# Tuning a minibinder against a DUF952 protein

The target is a DUF952 domain-containing protein from Kitasatospora, and the sequence shown may be one domain of it.

Target sequence: MILHLAPLDDWLRDPGRPYSATSLLTDGYIHCSPDEPTALAVANVFFAAAPDPLMALLIEEDRVEPMIRWEAPTGDRPPGTAPDVLFPHIYGRLNRTAVVGLEKLERGPDGRWARFLPWS

The binder is a 68-residue helical miniprotein.

Starting sequence: SRDEEKVERFLEELAKRPPESPEAVREVRKRFKSLLNGSDFSASEKQDYINELLDLLEARGFFFFFFR

Folding the sequences together gives this model.
């Protein structure tokens, strides 16, 4: 199970097509996290001001049609992640059949992303 | 808008003269990236245009080289 962070509206847009993110053009892949603690750290570094609701797409690797590479961060490692963390990168548009669930990120009292909640 | 016209022209020309080599596909990606970076499009609009680009490249069999 790997996680991708996206606003709900981005996930819902154009459901007849595979899911895409602008990182496909800018970086050549879709950014994912290996686990929830890592995804939470990424959310607080890169999605601090993201519109609510911010979602985690729960992705089953074996169902992903494009190639996945597990790679070191390209810049500084996000604070709060393991020193030797590898990130799964999806090299193509994500087939929606690989997404097995959604969770909503919830902010804590300090305004930071604090946890994942089940979403229907 | 002027940004919409630029992107639409780019996609029309790509459909007429698709890339014929991996190098040409990489150039298409580079130029399209520059075009969107210079625009006022929302993230959602950029996703739509990226999808249109990828649909065209997929139809021509050079889709794989886009991600290299």
């Amino acid at each position: 199970m790997i996680l991708h962070l996206a606003p709900l509206d981005d996930w819902l847009r154009d459901p007849g097509r595979p899911y895409s993110a602008t990182s496909l053009l800018t970086d050549g892949y879709i950014h994912c996290s290996p686990d929830e603690p890592t995804a939470l750290a990424v959310a607080n570094v890169f999605f601090a001001a993201a519109p609510d609701p911010l979602m985690a797409l729960l992705i089953e690797e074996d169902r992903v049609e494009p190639m996945i590479r597990w790679e070191a961060p390209t810049g500084d490692r996000p604070p709060g992640t393991a020193p030797d963390v590898l990130f799964p990168h999806i090299y193509g548009r994500l087939n929606r059949t690989a997404v097995v669930g959604l969770e909503k990120l919830e902010r804590g009292p300090d305004g930071r992303w604090a946890r994942f909640l089940p979403w229907s | 808008s002027r940004d919409e016209e630029k992107v639409e022209r780019f996609l029309e020309e790509l459909a007429k003269r698709p890339p014929e080599s991996p190098e040409a596909v990489r150039e298409v990606r580079k130029r399209f990236k520059s075009l969107l970076n210079g625009s006022d499009f929302s993230a959602s609009e950029k996703q739509d245009y990226i999808n249109e680009l990828l649909d065209l490249l997929e139809a021509r069999g050079f889709f794989f080289f886009f991600f290299r």

Every structure and binding effect described here is computed, not measured.

The target's site includes a helical stretch carrying Thr22, Leu24, Leu25 and Thr26, and loops bearing Arg13, Arg17, Ser20, Tyr91 and Arg93. At the outset, the binder's second helix lies against Leu25 and Thr26, its third runs past Ser20 and the arginines, and its fourth reaches Leu24, Leu25 and Tyr91.

Each mutant is made from the incumbent, the best design so far, and compared with it. Swapped residues always belong to the binder.

## Alanine in place of Ser44, aspartate in place of Phe67

I'm curious: do these swaps leave the target bound more firmly? No, less firmly, by prediction.

Ser44 rests against the target's Arg13, and Phe67 against its Leu24, Tyr91 and Gly92. The mutant has no reliable pose. A charge on that largely nonpolar patch may be costly, but either swap could be responsible.

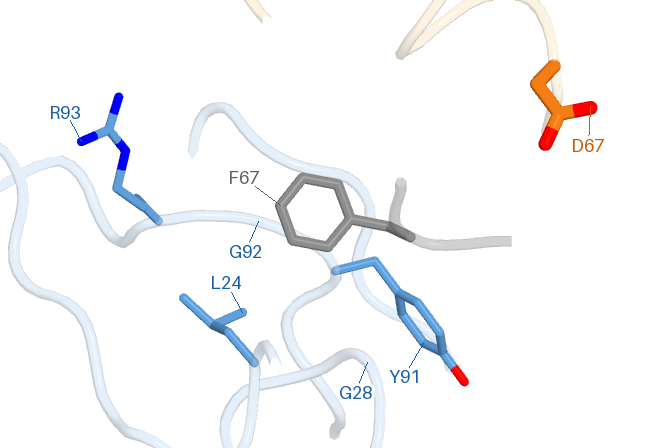
Aspartate in place of Phe67, laid onto the earlier pose near Leu24, Tyr91 and Gly92, with the old side chain gray, the new one orange and target residues blue. The close-ups each come from a single predicted structure, whose polar contacts are dashed; only those that persist from model to model count as bonds in the text.

## Tyrosine in place of Phe67

True or false: this mutant binds less tightly than the incumbent. True, it is predicted to bind less tightly.

The ring keeps the target's Tyr91 but leaves its Leu24 and Gly92. Elsewhere, contacts reshuffle, and the binder's Leu36 loses the target's Leu25. The added hydroxyl may not fit where the plain ring sits.

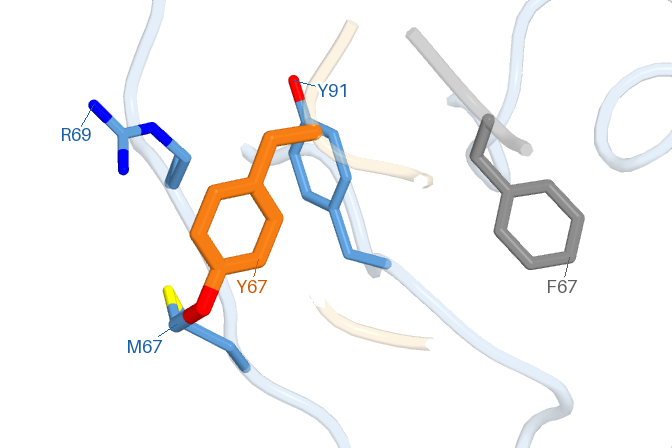
Tyrosine in place of Phe67 near the target's Met67, Arg69 and Tyr91, with the old binder laid onto the new pose.

## Histidine in place of Phe67

How does this swap alter recognition of the target? Predicted recognition is about unchanged, and the starting design remains the incumbent.

Histidine only grazes the target's Asp27, Arg69 and Tyr91. The pose shifts, and the binder's Leu54 picks up the target's Leu24, perhaps making up for the lost phenylalanine. The contacts do not fully explain why histidine fares better than tyrosine.

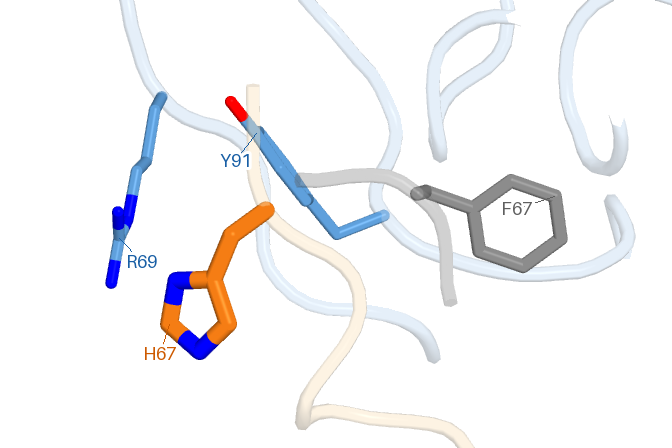
Histidine in place of Phe67 near the target's Arg69 and Tyr91, with the old binder laid onto the new pose.

## Phenylalanine in place of Leu36, proline in place of Glu58

Is my colleague right that this mutant binds more poorly? Yes, the prediction agrees.

Leu36 touches the target's Leu25, and Glu58 forms a salt bridge with its Arg93. No trustworthy pose emerges for the mutant. The larger ring could crowd Leu25, while proline removes a charge and tends to break helices.

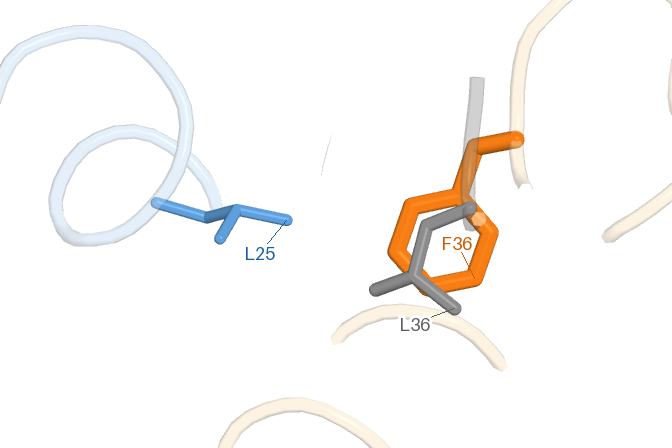
Phenylalanine in place of Leu36, beside the target's Leu25.

## Isoleucine in place of Gln47

I wonder whether this swap leaves the target held more firmly. Yes, far more firmly in the model, and this mutant becomes the incumbent.

Gln47 hydrogen-bonds to the backbone of the target's Ser20, whereas isoleucine merely brushes Asp10, Ser20 and Thr22. Such light contacts do not explain so large a gain. Possibly a compact nonpolar side chain is cheaper to bury here than a flexible amide.

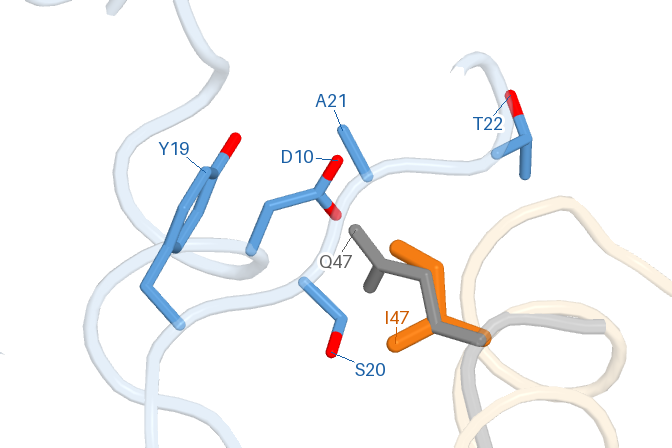
Isoleucine in place of Gln47, near the target's Asp10, Ser20 and Thr22.

## Tyrosine in place of Lys46

True or false: this swap loosens binding. True, according to the prediction.

Lys46, on the third helix, scarcely reaches the target's Thr22. Tyrosine settles against both Thr22 and Leu25, so added contact does not guarantee a better design. The cause of the loss is unclear.

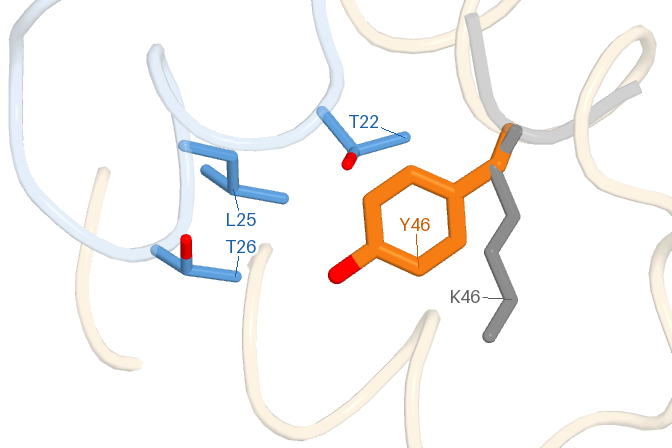
Tyrosine in place of Lys46, beside the target's Thr22, Leu25 and Thr26.

## Methionine in place of Phe66, leucine in place of Phe67

What do these swaps do to recognition? Computed recognition worsens.

Phe66 lies on the target's Leu25, and Phe67 on its Leu24, Gly28, Tyr91 and Gly92. Neither replacement keeps a lasting contact, although the binder's Phe64 now meets Leu24. Flat rings may suit this surface better than these aliphatic chains.

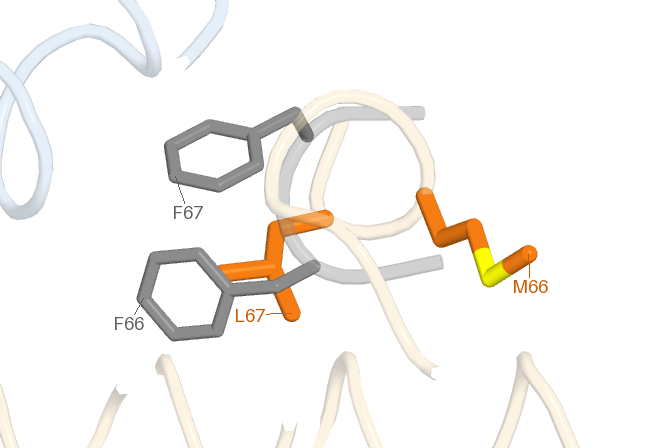
Methionine in place of Phe66 and leucine in place of Phe67, with the old binder laid onto the new pose and no target residue close enough to draw.

## Aspartate in place of Leu54, tyrosine in place of Asp55

A colleague expects poorer binding from this pair; do you? Your colleague has the prediction on their side: binding is far poorer.

Leu54 leans on the target's Arg93, while Asp55 forms salt bridges with its Arg17 and Arg93. The mutant cannot be placed with confidence. Moving the acid by one position, at the expense of a leucine, apparently fails to replace that arrangement.

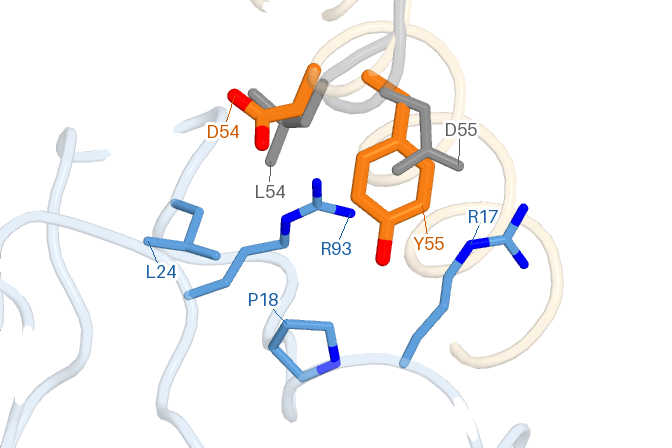
Aspartate in place of Leu54 and tyrosine in place of Asp55, laid onto the earlier pose near the target's Arg17, Leu24 and Arg93.

## Arginine in place of Ile50

I would welcome your view: does this swap give a firmer hold? No, the modelled hold is far weaker.

Ile50 nestles against the target's Thr22 and Leu25. Arginine keeps both, reaches Ala21 and hydrogen-bonds to Ser20 and Thr22. However, the binder's Leu36 loses the target's Leu25, and its Phe67 loses Leu24 and Gly92. The long, charged chain may unsettle the surrounding nonpolar fit.

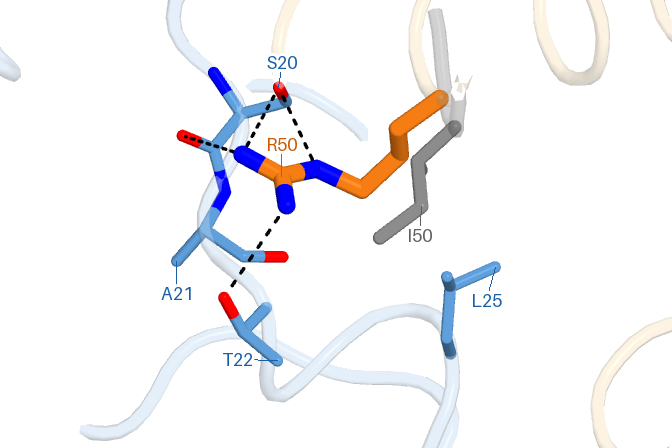
Arginine in place of Ile50, among the target's Ser20, Ala21, Thr22 and Leu25.

## Asparagine in place of Ala43, aspartate in place of Asn51

True or false: this mutant binds less tightly. False; it is predicted to bind more tightly and becomes the incumbent, retaining Ile47.

Ala43 hardly meets the target's Thr22, whereas Asn43 hydrogen-bonds to its Asp10. Asn51 touches the target's Arg17 and hydrogen-bonds to Ser20 and Arg93. Asp51 keeps hydrogen bonds to both and forms salt bridges with Arg13 and Arg93, despite the like charge of the target's Asp14 nearby. The binder's Ile47 also settles against Arg13 and Ser20.

An acid suits this arginine-rich spot, but the credit cannot be divided between the swaps.

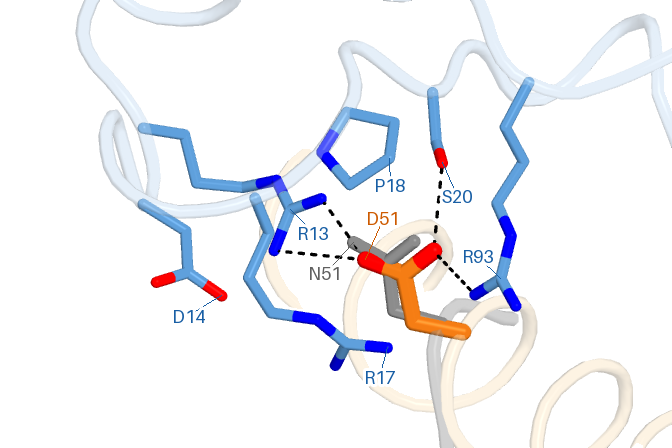
Aspartate in place of Asn51, among the target's Arg13, Asp14, Arg17, Ser20 and Arg93.

## Tryptophan in place of Ile50

How does recognition respond to this swap? Predicted recognition worsens sharply.

With isoleucine gone from the target's Thr22 and Leu25, no dependable pose is found. Tryptophan is also hydrophobic, but probably too bulky for the space.

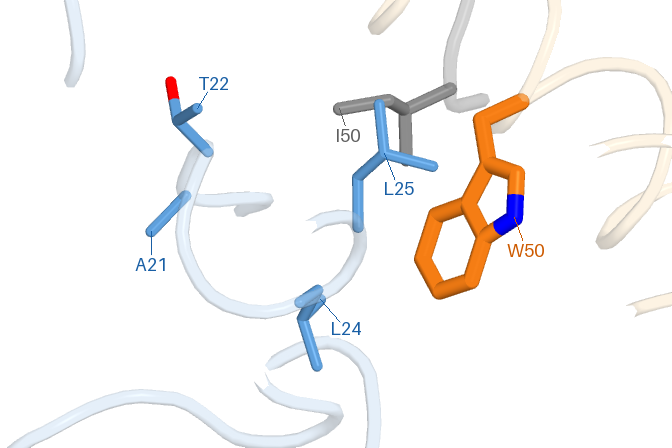
Tryptophan in place of Ile50, near the target's Thr22, Leu24 and Leu25.

## Methionine in place of Ile50

Is it true, as my colleague thinks, that this mutant binds more poorly? Yes, far more poorly by computation.

Methionine keeps the target's Thr22 and Leu25 and adds Leu24. Yet the binder's Lys33 loses its hydrogen bond to the target's Thr26 backbone, and its Ile47 leaves Ser20 and Ala21. Shape seems to matter here as well as hydrophobicity.

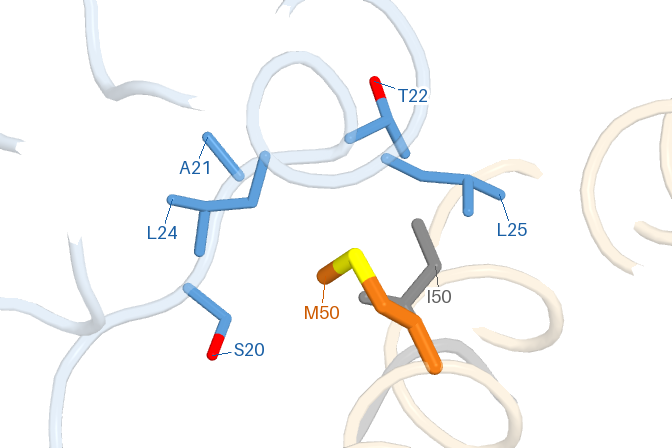
Methionine in place of Ile50, near the target's Thr22, Leu24 and Leu25.

## Arginine in place of Leu54, serine in place of Asp55

I'm curious whether these swaps secure the target more firmly. No, predicted binding is much weaker.

Again the leucine against the target's Arg93 and the acid bridging its Arg17 and Arg93 are both replaced, and again no reliable pose results. Adding positive charge while removing negative charge beside arginines is plausibly unfavorable.

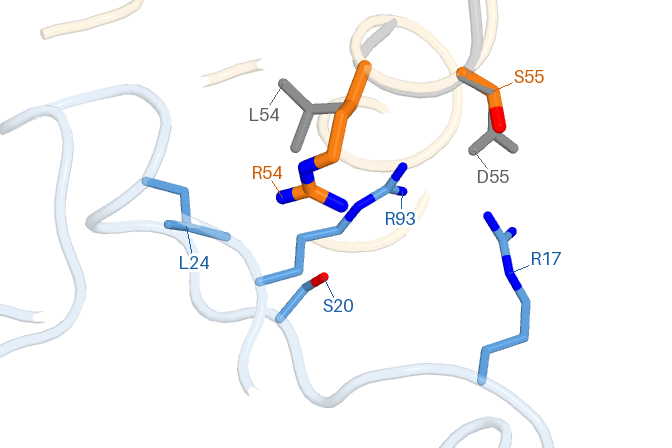
Arginine in place of Leu54 and serine in place of Asp55, laid onto the earlier pose near the target's Arg17 and Arg93.

## Valine in place of Ile50, leucine in place of Phe66

True or false: this pair weakens binding. True, the expected binding is weaker.

Valine, one carbon shorter than isoleucine, keeps the target's Leu25 but loses Thr22. Leu66 does not maintain the ring's contact with Leu25, and the binder's Lys33 loses its bond to the target's Thr26 backbone. Both replacements may simply be too small.

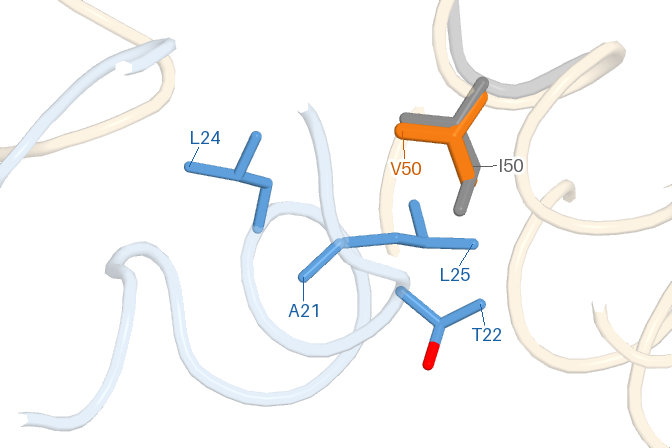
Valine in place of Ile50, near the target's Thr22 and Leu25.

## Serine in place of Ile50, leucine in place of Phe66

How do these swaps change recognition? In the model, it deteriorates greatly.

Both original residues touch the target's Leu25, and without them this mutant has no credible pose. It differs from the preceding mutant only at position 50, so serine fares worse than valine there, presumably because it offers Leu25 little nonpolar surface.

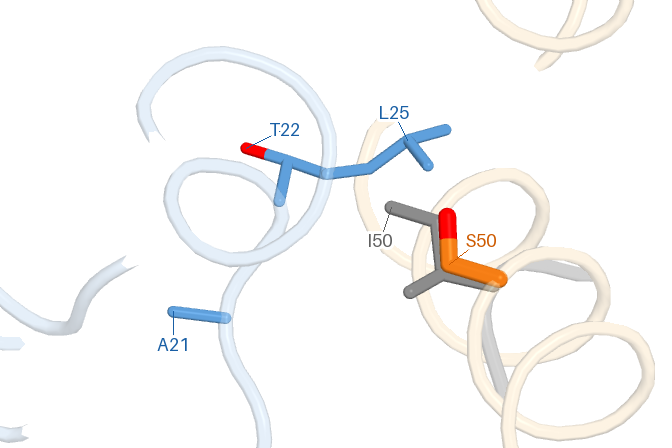
Serine in place of Ile50, near the target's Ala21, Thr22 and Leu25.

## Serine in place of Arg29, glutamate in place of Asp51

My colleague suspects poorer binding here; would you agree? The prediction does, by a wide margin.

Arg29 hydrogen-bonds to the target's backbone at Leu25 and Asp27, while Asp51 links its Arg13, Ser20 and Arg93. The mutant's placement is uncertain. Serine may be too short, or glutamate too long despite keeping the charge.

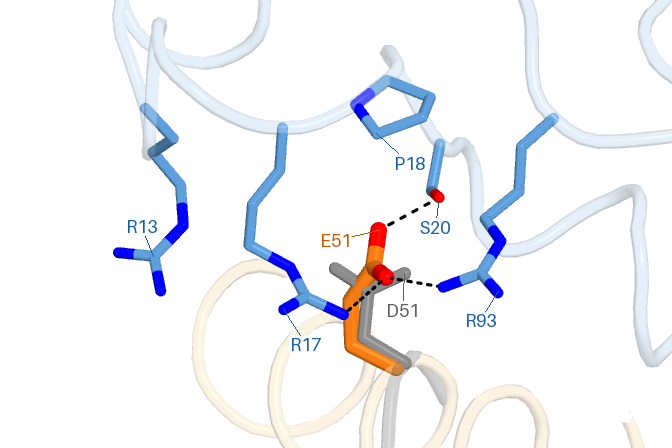
Glutamate in place of Asp51, near the target's Arg13, Ser20 and Arg93.

## Lysine in place of Arg29, leucine in place of Phe67

I wonder if these swaps leave the target bound more firmly. No, less firmly, as computed.

Lysine touches the target's Leu25 but lacks arginine's hydrogen bonds to the backbone, so charge alone seems not to preserve them. Leu67 gives up the ring's contacts with the target's Leu24, Tyr91 and Gly92. The binder's Lys33 also loses its bond to Thr26, and its Phe66 leaves Leu25. Either swap may contribute.

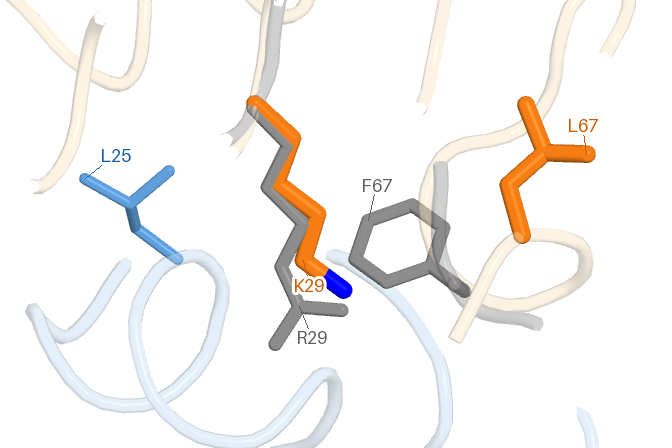
Lysine in place of Arg29 and leucine in place of Phe67 near the target's Leu25, with the old binder laid onto the new pose.

## The final design

The best design carries asparagine in place of Ala43, isoleucine in place of Gln47 and aspartate in place of Asn51. It is predicted to bind far better than the start, with a confidently modelled interface.

Final sequence: SRDEEKVERFLEELAKRPPESPEAVREVRKRFKSLLNGSDFSNSEKIDYIDELLDLLEARGFFFFFFR

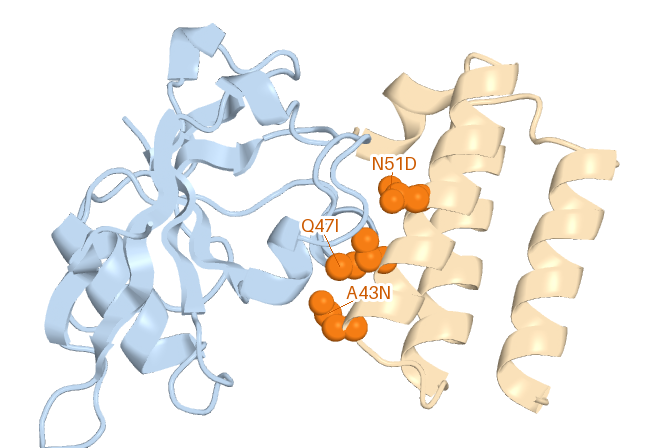
The whole final complex, with the target pale blue, the binder pale orange and side chains that differ from the start as orange spheres.

## What this target wants from a binder

The predictions favor nonpolar cover for the target's Leu25, supplied by the binder's Phe32, Leu36, Ile50 and Phe66. Position 50 is especially selective: isoleucine outperforms arginine, tryptophan and methionine. Isoleucine is also favored over glutamine at 47, beside the target's Ser20. At 67, phenylalanine covers the target's Leu24 and Tyr91, though histidine does about as well in a shifted pose.

Facing the target's Arg13, Arg17 and Arg93, the favored design presents acids at 48, 51, 55 and 58, with Leu54 against Arg93. The binder's Arg29 and Lys33 hold the target's backbone from Leu25 to Asp27, and its Asn43 reaches the target's Asp10. Several of these positions were changed only in pairs, or never, so their individual worth is uncertain.

The predictions argue against resizing Ile50, placing tyrosine at 46 or 67, trading the rings at 66 and 67 for aliphatic chains, and replacing Leu54 and Asp55 together. They favor side chains that fit while leaving neighboring contacts intact over ones that merely touch more of the target.